Q: The target is a YwqJ-like deaminase from Bacillus pumilus.

Target sequence: MGATETGKRIDYLRNKYGTISSKELNERINLRGETMKELNKLKDSGISKKKMGPAFAGVYDKQTGKYSYAINDYDGKLPDFHPLINAKYDKMPKEVIDSYTFTKGAGSHAEVIALNKALKANPDASLDNFILNVVRTGQSRVKSAGMMFPRCPHCAYLTDGSKIITEVPKNVK

Starting minibinder: QDALEIFKKMKKNGYSIEDIINIPDFHIALSNLSPEEFNEFLKKMPKEDKDKLLTKIDKELKQ

Co-folded model of the target and the binder:
């Protein structure tokens, strides 16, 4: 059975990616669609590529069914962070801080800003309520809109506890 | 259901087959399928898209 060509392919996929419930997979599918819908609205708004930046994030709250969205905040003031994000920011290990110097500072990326919005909209939520999607806005010819955008090490730390659909799930071992 | 829905929804949103086959959720959806369901899904893909998907999986499997 596992010796068939199809069986080998499925065994490989299960080993590499794992499985998740149909409910969660549907939630991730819907978040991908809603993220692209909102990105297209943003692009249609006449925003410049410079102001929009390279990343767009969507966050789904599994408890409330609400979505939150953000772009990078390179030139703006960092928002007041929800206590859960502040706690992670205060505890970030020096090796994580030093592992990445490209950003102006931790918390400036779309995924952290979108997560912060979602937490403020549902202040008593735990981080595992949320599913995150981070996509490219399409600023270059080779990095089209909607392509996956991996979290930087700082943002990976700050958002840890929530699921991210642009990376292999942690339960794949 | 889920793999076909991801494929259709992403195609509707302007994603290329190359974009779709590089997202983890698509492969997770495939991993949830029985062998029979996997083969039925492949029958519903355009031939060019199916060939690109299988080439990617088979190349990675052989590594």
């Amino acid at each position: 059975m596992g010796a068939t060509e199809t069986g080998k392919r499925i065994d490989y996929l299960r080993n590499k990616y794992g499985t998740i419930s149909s409910k969660e997979l549907n939630e991730r599918i819907n978040l991908r669609g809603e993220t692209m819908k909102e990105l297209n609205k943003l692009k249609d708004s006449g925003i410049s590529k410079k102001k929009m930046g390279p990343a767009f994030a969507g966050v789904y709250d599994k408890q409330t069914g609400k979505y939150s969205y953000a772009i990078n905040d390179y030139d703006g003031k960092l928002p007041d962070f929800h206590p859960l994000i502040n706690a992670k920011y205060d505890k970030m290990p020096k090796e994580v801080i030093d592992s990445y110097t490209f950003t102006k500072g931790a918390g400036s990326h779309a995924e952290v800003i979108a997560l912060n919005k979602a937490l403020k909209a549902n202040p008593d939520a735990s981080l595992d309520n949320f599913i995150l999607n981070v996509v490219r806005t399409g600023q270059s010819r080779v990095k089209s809109a909607g392509m996956m955008f991996p979290r930087c090490p700082h943002c990976a730390y700050l958002t840890d506890g929530s699921k991210i659909i642009t990376e292999v799930p942690k339960n794949v071992k | 259901q889920d793999a076909l829905e991801i494929f259709k929804k992403m195609k509707k949103n302007g994603y290329s087959i190359e974009d779709i086959i590089n997202i983890p959720d698509f492969h997770i959806a495939l991993s949830n399928l029985s062998p029979e369901e996997f083969n039925e899904f492949l029958k519903k893909m355009p031939k060019e898209d199916k060939d690109k998907l299988l080439t990617k999986i088979d190349k990675e499997l052989k590594q």

Every structure and binding outcome here is a prediction, not a measurement.

What does I23R+D25E do to the binder?

A: Predicted affinity decreases. Originally, binder I23 packs against target R32, and D25 forms salt bridges with target R28 and R32. A new arginine beside that positive patch may be repelled, but the mutant's placement is too uncertain to tell.

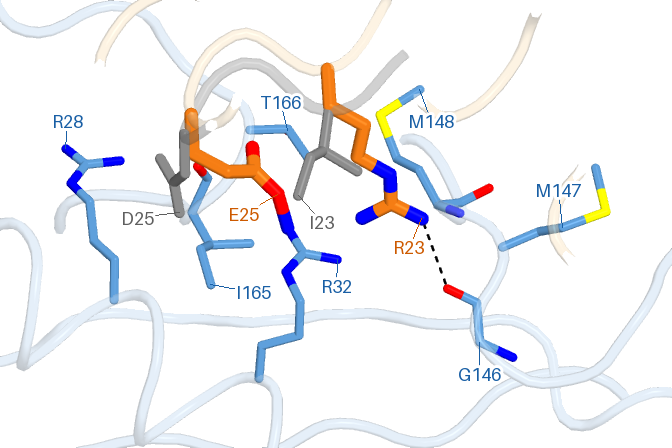
Binder I23R+D25E near target R28 and R32, with old side chains gray, new ones orange and target residues blue. Each close-up shows one of several predicted models, with close polar atoms joined by dashes; the discussion ignores those that don't recur across predictions.

Q: Back on the starting sequence, what about M10R+F38W?

A: This is expected to hurt. Binder M10 only grazes target R32, while F38, in helix 4, rests on target T6, R9 and I10. Charge repulsion or the bulkier ring could be responsible, though no reliable complex emerges.

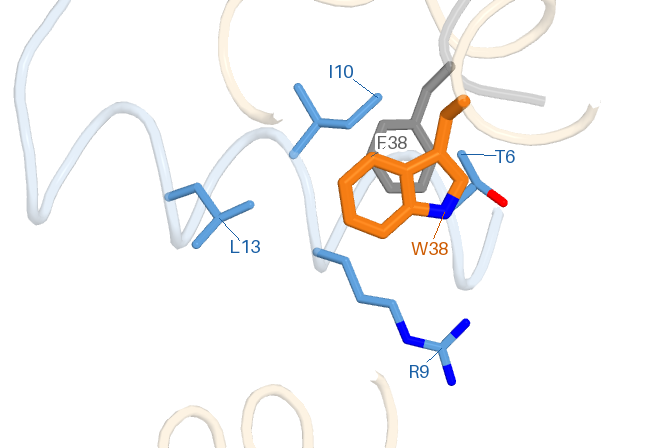
Binder F38W beside target T6, R9, I10 and L13.

Q: And E5M+L54H?

A: Predicted affinity is essentially unchanged. Binder M5 reaches target N26, where glutamate had no steady contact, and H54 adds a hydrogen bond to leucine's packing on target R9. Binder L61 loses its contact with that arginine, perhaps offsetting the gains. Neither substitution is kept.

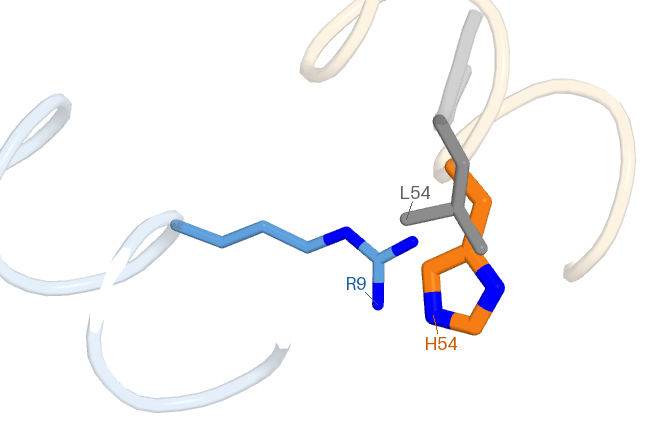
Binder L54H beside target R9.

Q: How does D2E+S31T+L54M fare?

A: The modelled interface deteriorates. In the parent sequence, D2 touches target L25, L54 touches target R9, and S31 lies against target L13 and R14 while hydrogen bonding to the backbone of target G18. Branched threonine might fit poorly there, but the new contacts cannot be trusted.

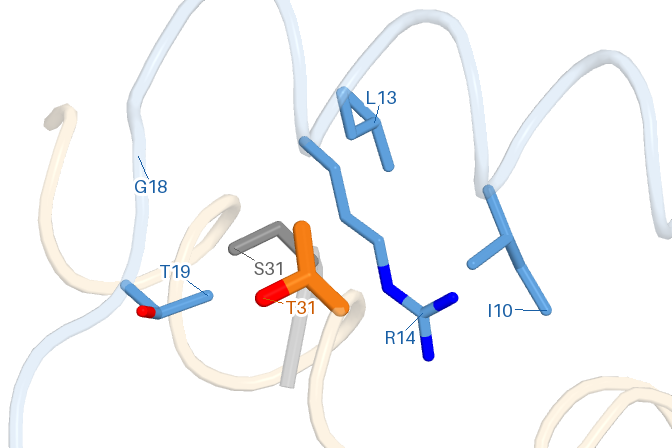
Binder S31T near target L13, R14 and G18.

Q: What happens with L33M+N39A+E60I?

A: Predicted affinity is far lower, and the binder has no dependable position. Alanine cannot reproduce N39's hydrogen bond to target T6, nor isoleucine E60's hydrogen bond to target Y12 and salt bridge to target K16. Those losses plausibly matter more than replacing L33, which bonds to target R14 through its backbone.

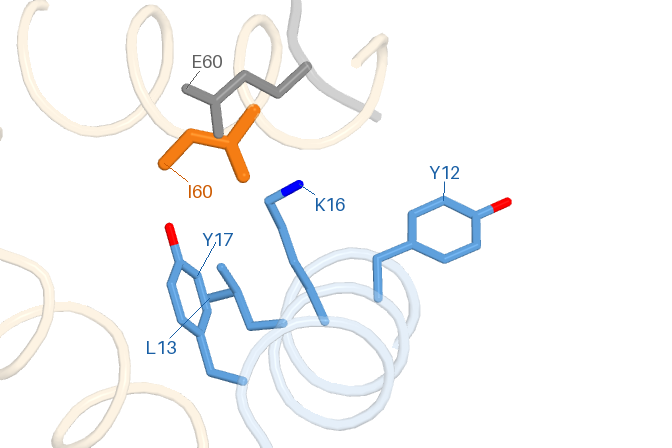
Binder E60I near target Y12 and K16.

Q: What about A29R+S31A?

A: The pair is predicted to diminish binding. Binder A29 sits at the edge of target L25, where arginine may be awkward, and alanine removes S31's hydrogen-bonding hydroxyl. With the docking unresolved, either could be the cause.

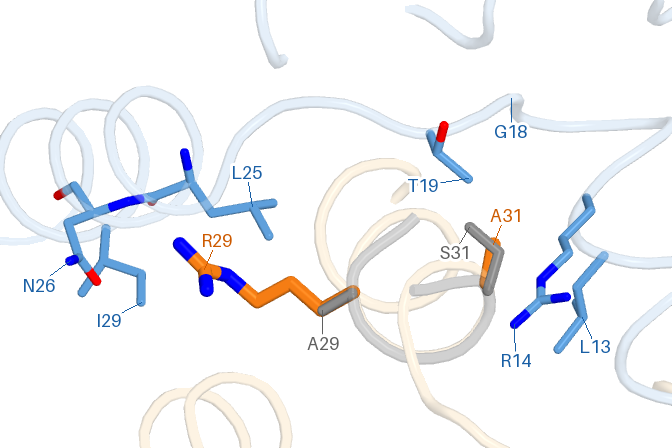
Binder A29R+S31A near target R14, G18 and L25.

Q: And I6F+Y15F?

A: The modelled interface improves, and this becomes the parent sequence. In helix 1, F6 keeps isoleucine's contact with target I29 and also reaches target R32. Loop residue F15 still packs on target G146, but loses tyrosine's hydrogen bond to that backbone and its contact with target M36. Broader packing at position 6 is a plausible explanation, though neither substitution appears alone.

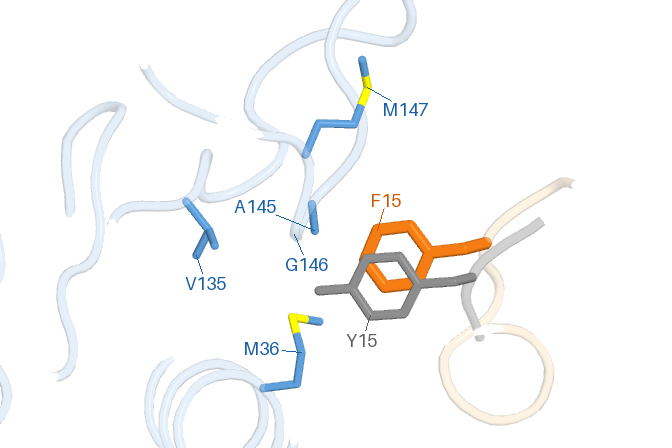
Binder Y15F near target M36 and G146.

Q: What does S31R do on that background?

A: Predicted affinity increases. From helix 3, arginine keeps serine's contacts with target L13 and R14, extends over target Y17 and G18, and hydrogen bonds to the backbone of Y17 instead of G18. Its reach and hydrogen-bond donors apparently outweigh the nearby positive charge of target R14. It is carried forward.

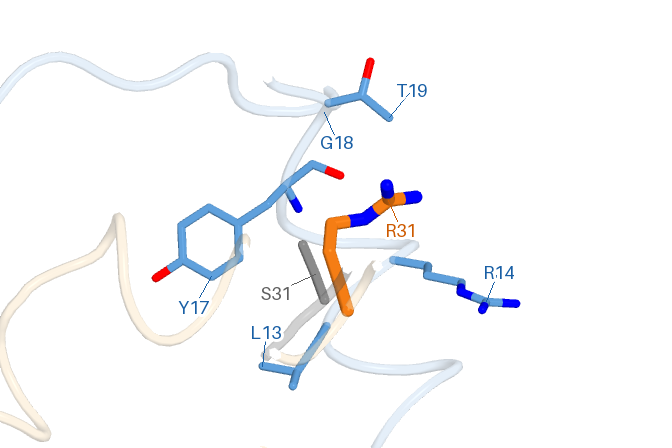
Binder S31R beside target L13, R14, Y17 and G18.

Q: What about E60R?

A: The modelled interface holds roughly steady. Arginine in helix 5 still packs on target Y12, but gives up glutamate's hydrogen bond to it and the salt bridge to target K16. Those bonds seem dispensable here, or renewed packing of binder L61 on target R9 compensates. E60 stays.

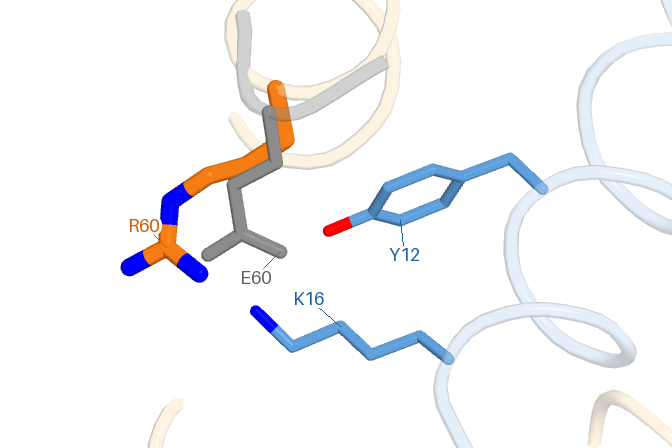
Binder E60R beside target Y12 and K16.

Q: How does I23M+K59R+L61M compare?

A: It is predicted to boost binding, so all three join the parent sequence. Binder M23 packs on target R32, which isoleucine was by now only brushing, and M61 adds target R9 to leucine's contacts with K8 and Y12. Flexible methionines may suit the greasy stems of these long side chains. Position 59 makes no steady contact before or after.

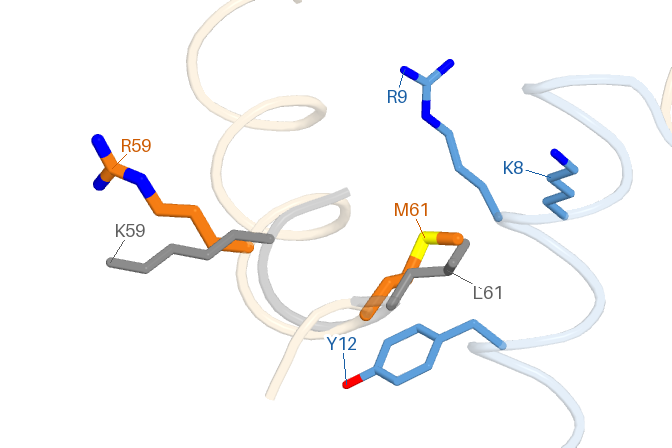
Binder K59R+L61M near target K8, R9 and Y12.

Q: And D2E+M23N?

A: Predicted affinity decreases sharply. Binder E2 keeps aspartate's contacts with target S22 and L25 and adds a hydrogen bond to target N26. Binder N23 trades methionine's packing on target R32 for a hydrogen bond, and binder M10 slips off target I29. Lost nonpolar contact may outweigh the added bonds.

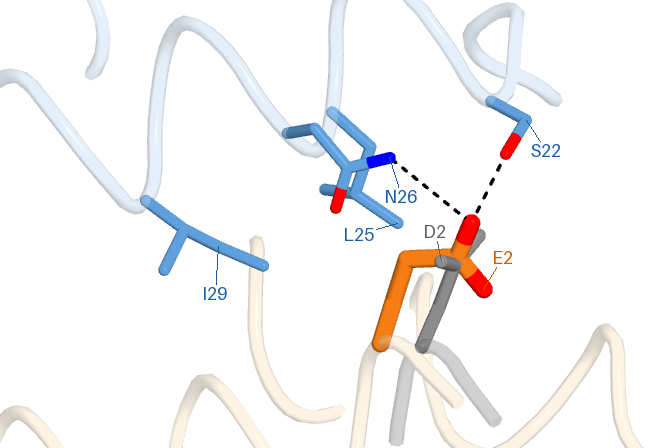
Binder D2E beside target S22, L25 and N26.

Q: What follows from N13Q+R31S+N39D?

A: The modelled interface deteriorates badly. Serine at 31 loses the hydrogen bond to the backbone of target Y17 and the packing on target G18. Binder Q13 only skims target G33, where asparagine packed, while D39 preserves the contacts with target T6. Undoing the helpful S31R probably accounts for part of the drop.

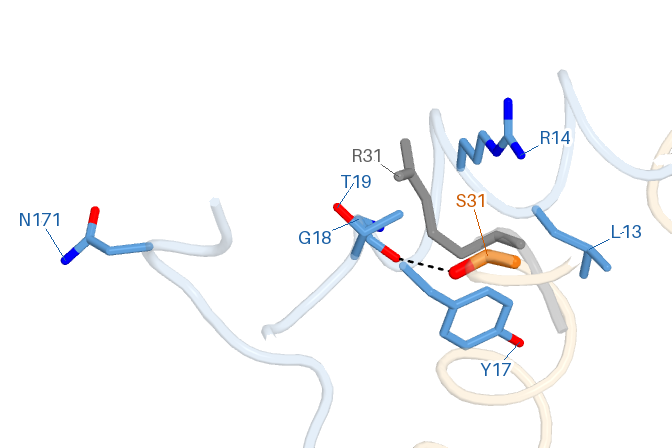
Binder R31S near target R14, Y17 and G18.

Q: What about E5I+R31M?

A: This is expected to hurt considerably. Binder M31 packs broadly, even reaching target T19, but cannot make arginine's hydrogen bonds to the backbone of target Y17 and G18. Binder I5 loses a marginal contact with target N26. Packing alone seems insufficient at 31.

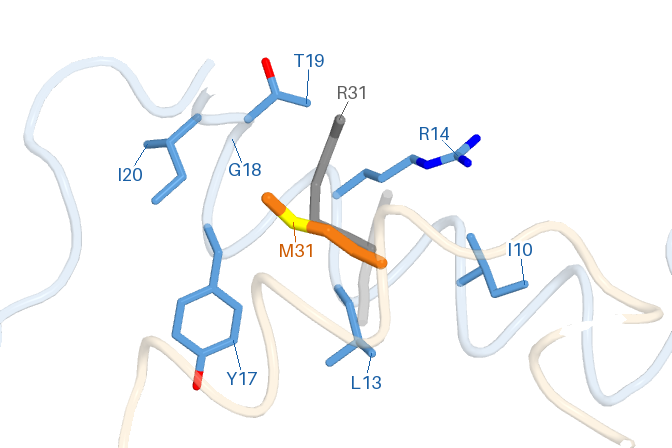
Binder R31M near target Y17, G18 and T19.

Q: And E5Q+M61Q?

A: Predicted affinity stays about level, and the parent sequence is retained. Binder Q5 turns a faint contact with target N26 into a hydrogen bond. Binder Q61 stays on target Y12 but swaps packing on target K8 and R9 for a hydrogen bond to K8's backbone. The exchanges may balance.

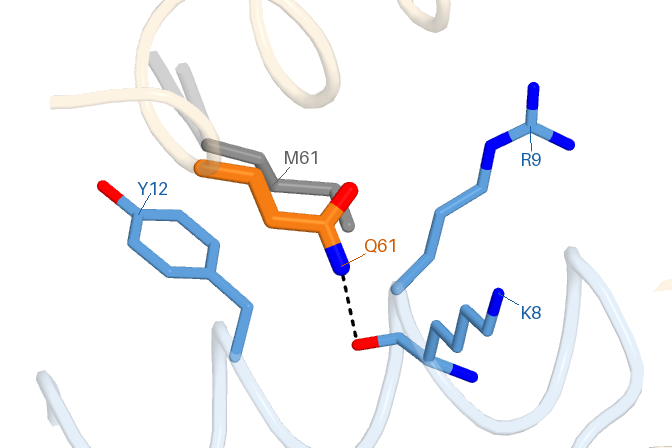
Binder M61Q beside target K8, R9 and Y12.

Q: How does E5L+M23H+N32H do?

A: Predicted affinity is much lower. Binder H23 keeps methionine's packing on target R32, hydrogen bonds to it and reaches target M148, while positions 5 and 32 remain peripheral. Binder I28 loses target V168, and binder R31 loses its bond to target G18, but the contacts do not readily explain so large a decline.

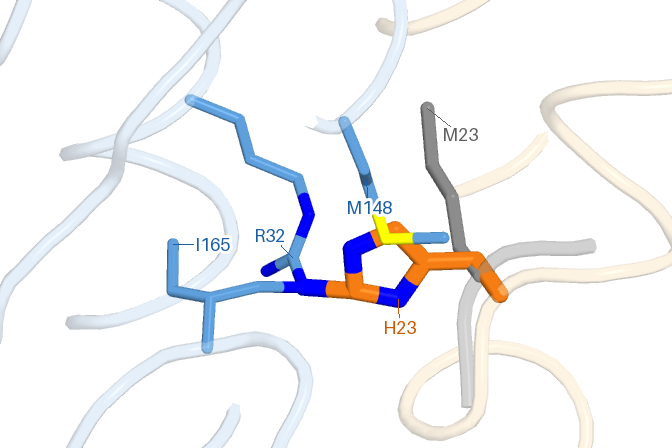
Binder M23H near target R32 and M148.

Q: What about K9M+R31K+E60D?

A: These are predicted to diminish binding. Binder M9 stays on target I29 but loses lysine's hydrogen bond to target N30. Binder K31 hydrogen bonds to target G18 and T19 but, unlike arginine, not to Y17. Binder D60 retains only packing on target Y12. Since E60R loses the same bonds without a predicted cost, positions 9 and 31 are likelier causes.

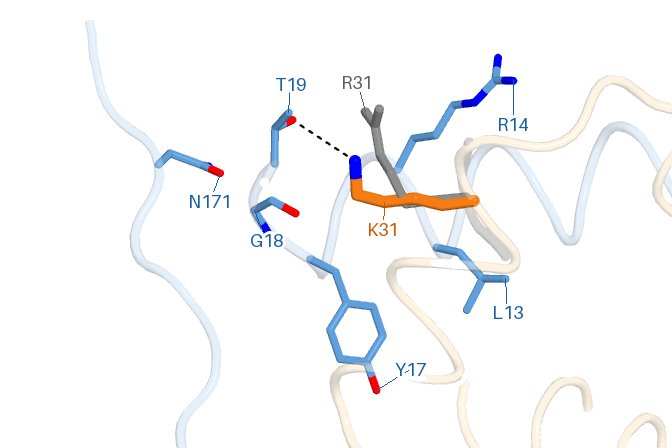
Binder R31K near target Y17, G18 and T19.

Q: Which design comes out best overall?

A: The one carrying I6F+Y15F+I23M+S31R+K59R+L61M. Its predicted affinity is far higher than that of the starting sequence, and its interface is modelled with confidence.

Its sequence: QDALEFFKKMKKNGFSIEDIINMPDFHIALRNLSPEEFNEFLKKMPKEDKDKLLTKIDREMKQ

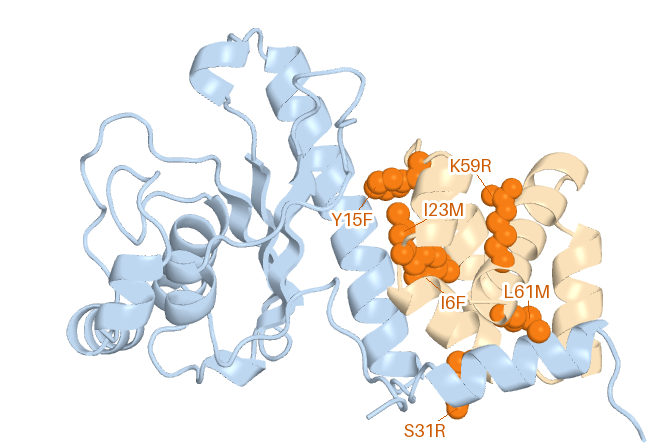
The whole final complex, with the target pale blue, the binder pale orange and side chains that differ from the start as orange spheres.

Q: What does this target want from a binder?

A: The predictions most clearly favor arginine at binder position 31, long enough to lie across target L13 and R14 and bond to the backbone of Y17 and G18. Mutants carrying serine, threonine, alanine, methionine or lysine there all fall behind their parent sequences, though each has other substitutions too.

They also favor nonpolar packing by binder F6, M10 and M23 around target I29 and R32, with F15 against target M36 and G146. In the best model, binder H27, I28 and L30 cover target L13, Y17 and I20, F38 rests on target T6 and I10, and L54, I57 and M61 surround target R9. Polar anchors pair binder D25 with target R32, D58 with target R9, K9 with target N30, and N39 with target T6, although none is tested alone.

Binder positions 5, 54, 60 and 61 appear to tolerate some variation. On the evidence of combined substitutions, the predictions argue against placing arginine near target R32, putting polar side chains at binder position 23, or giving up the hydrogen bonds at 31 for packing alone.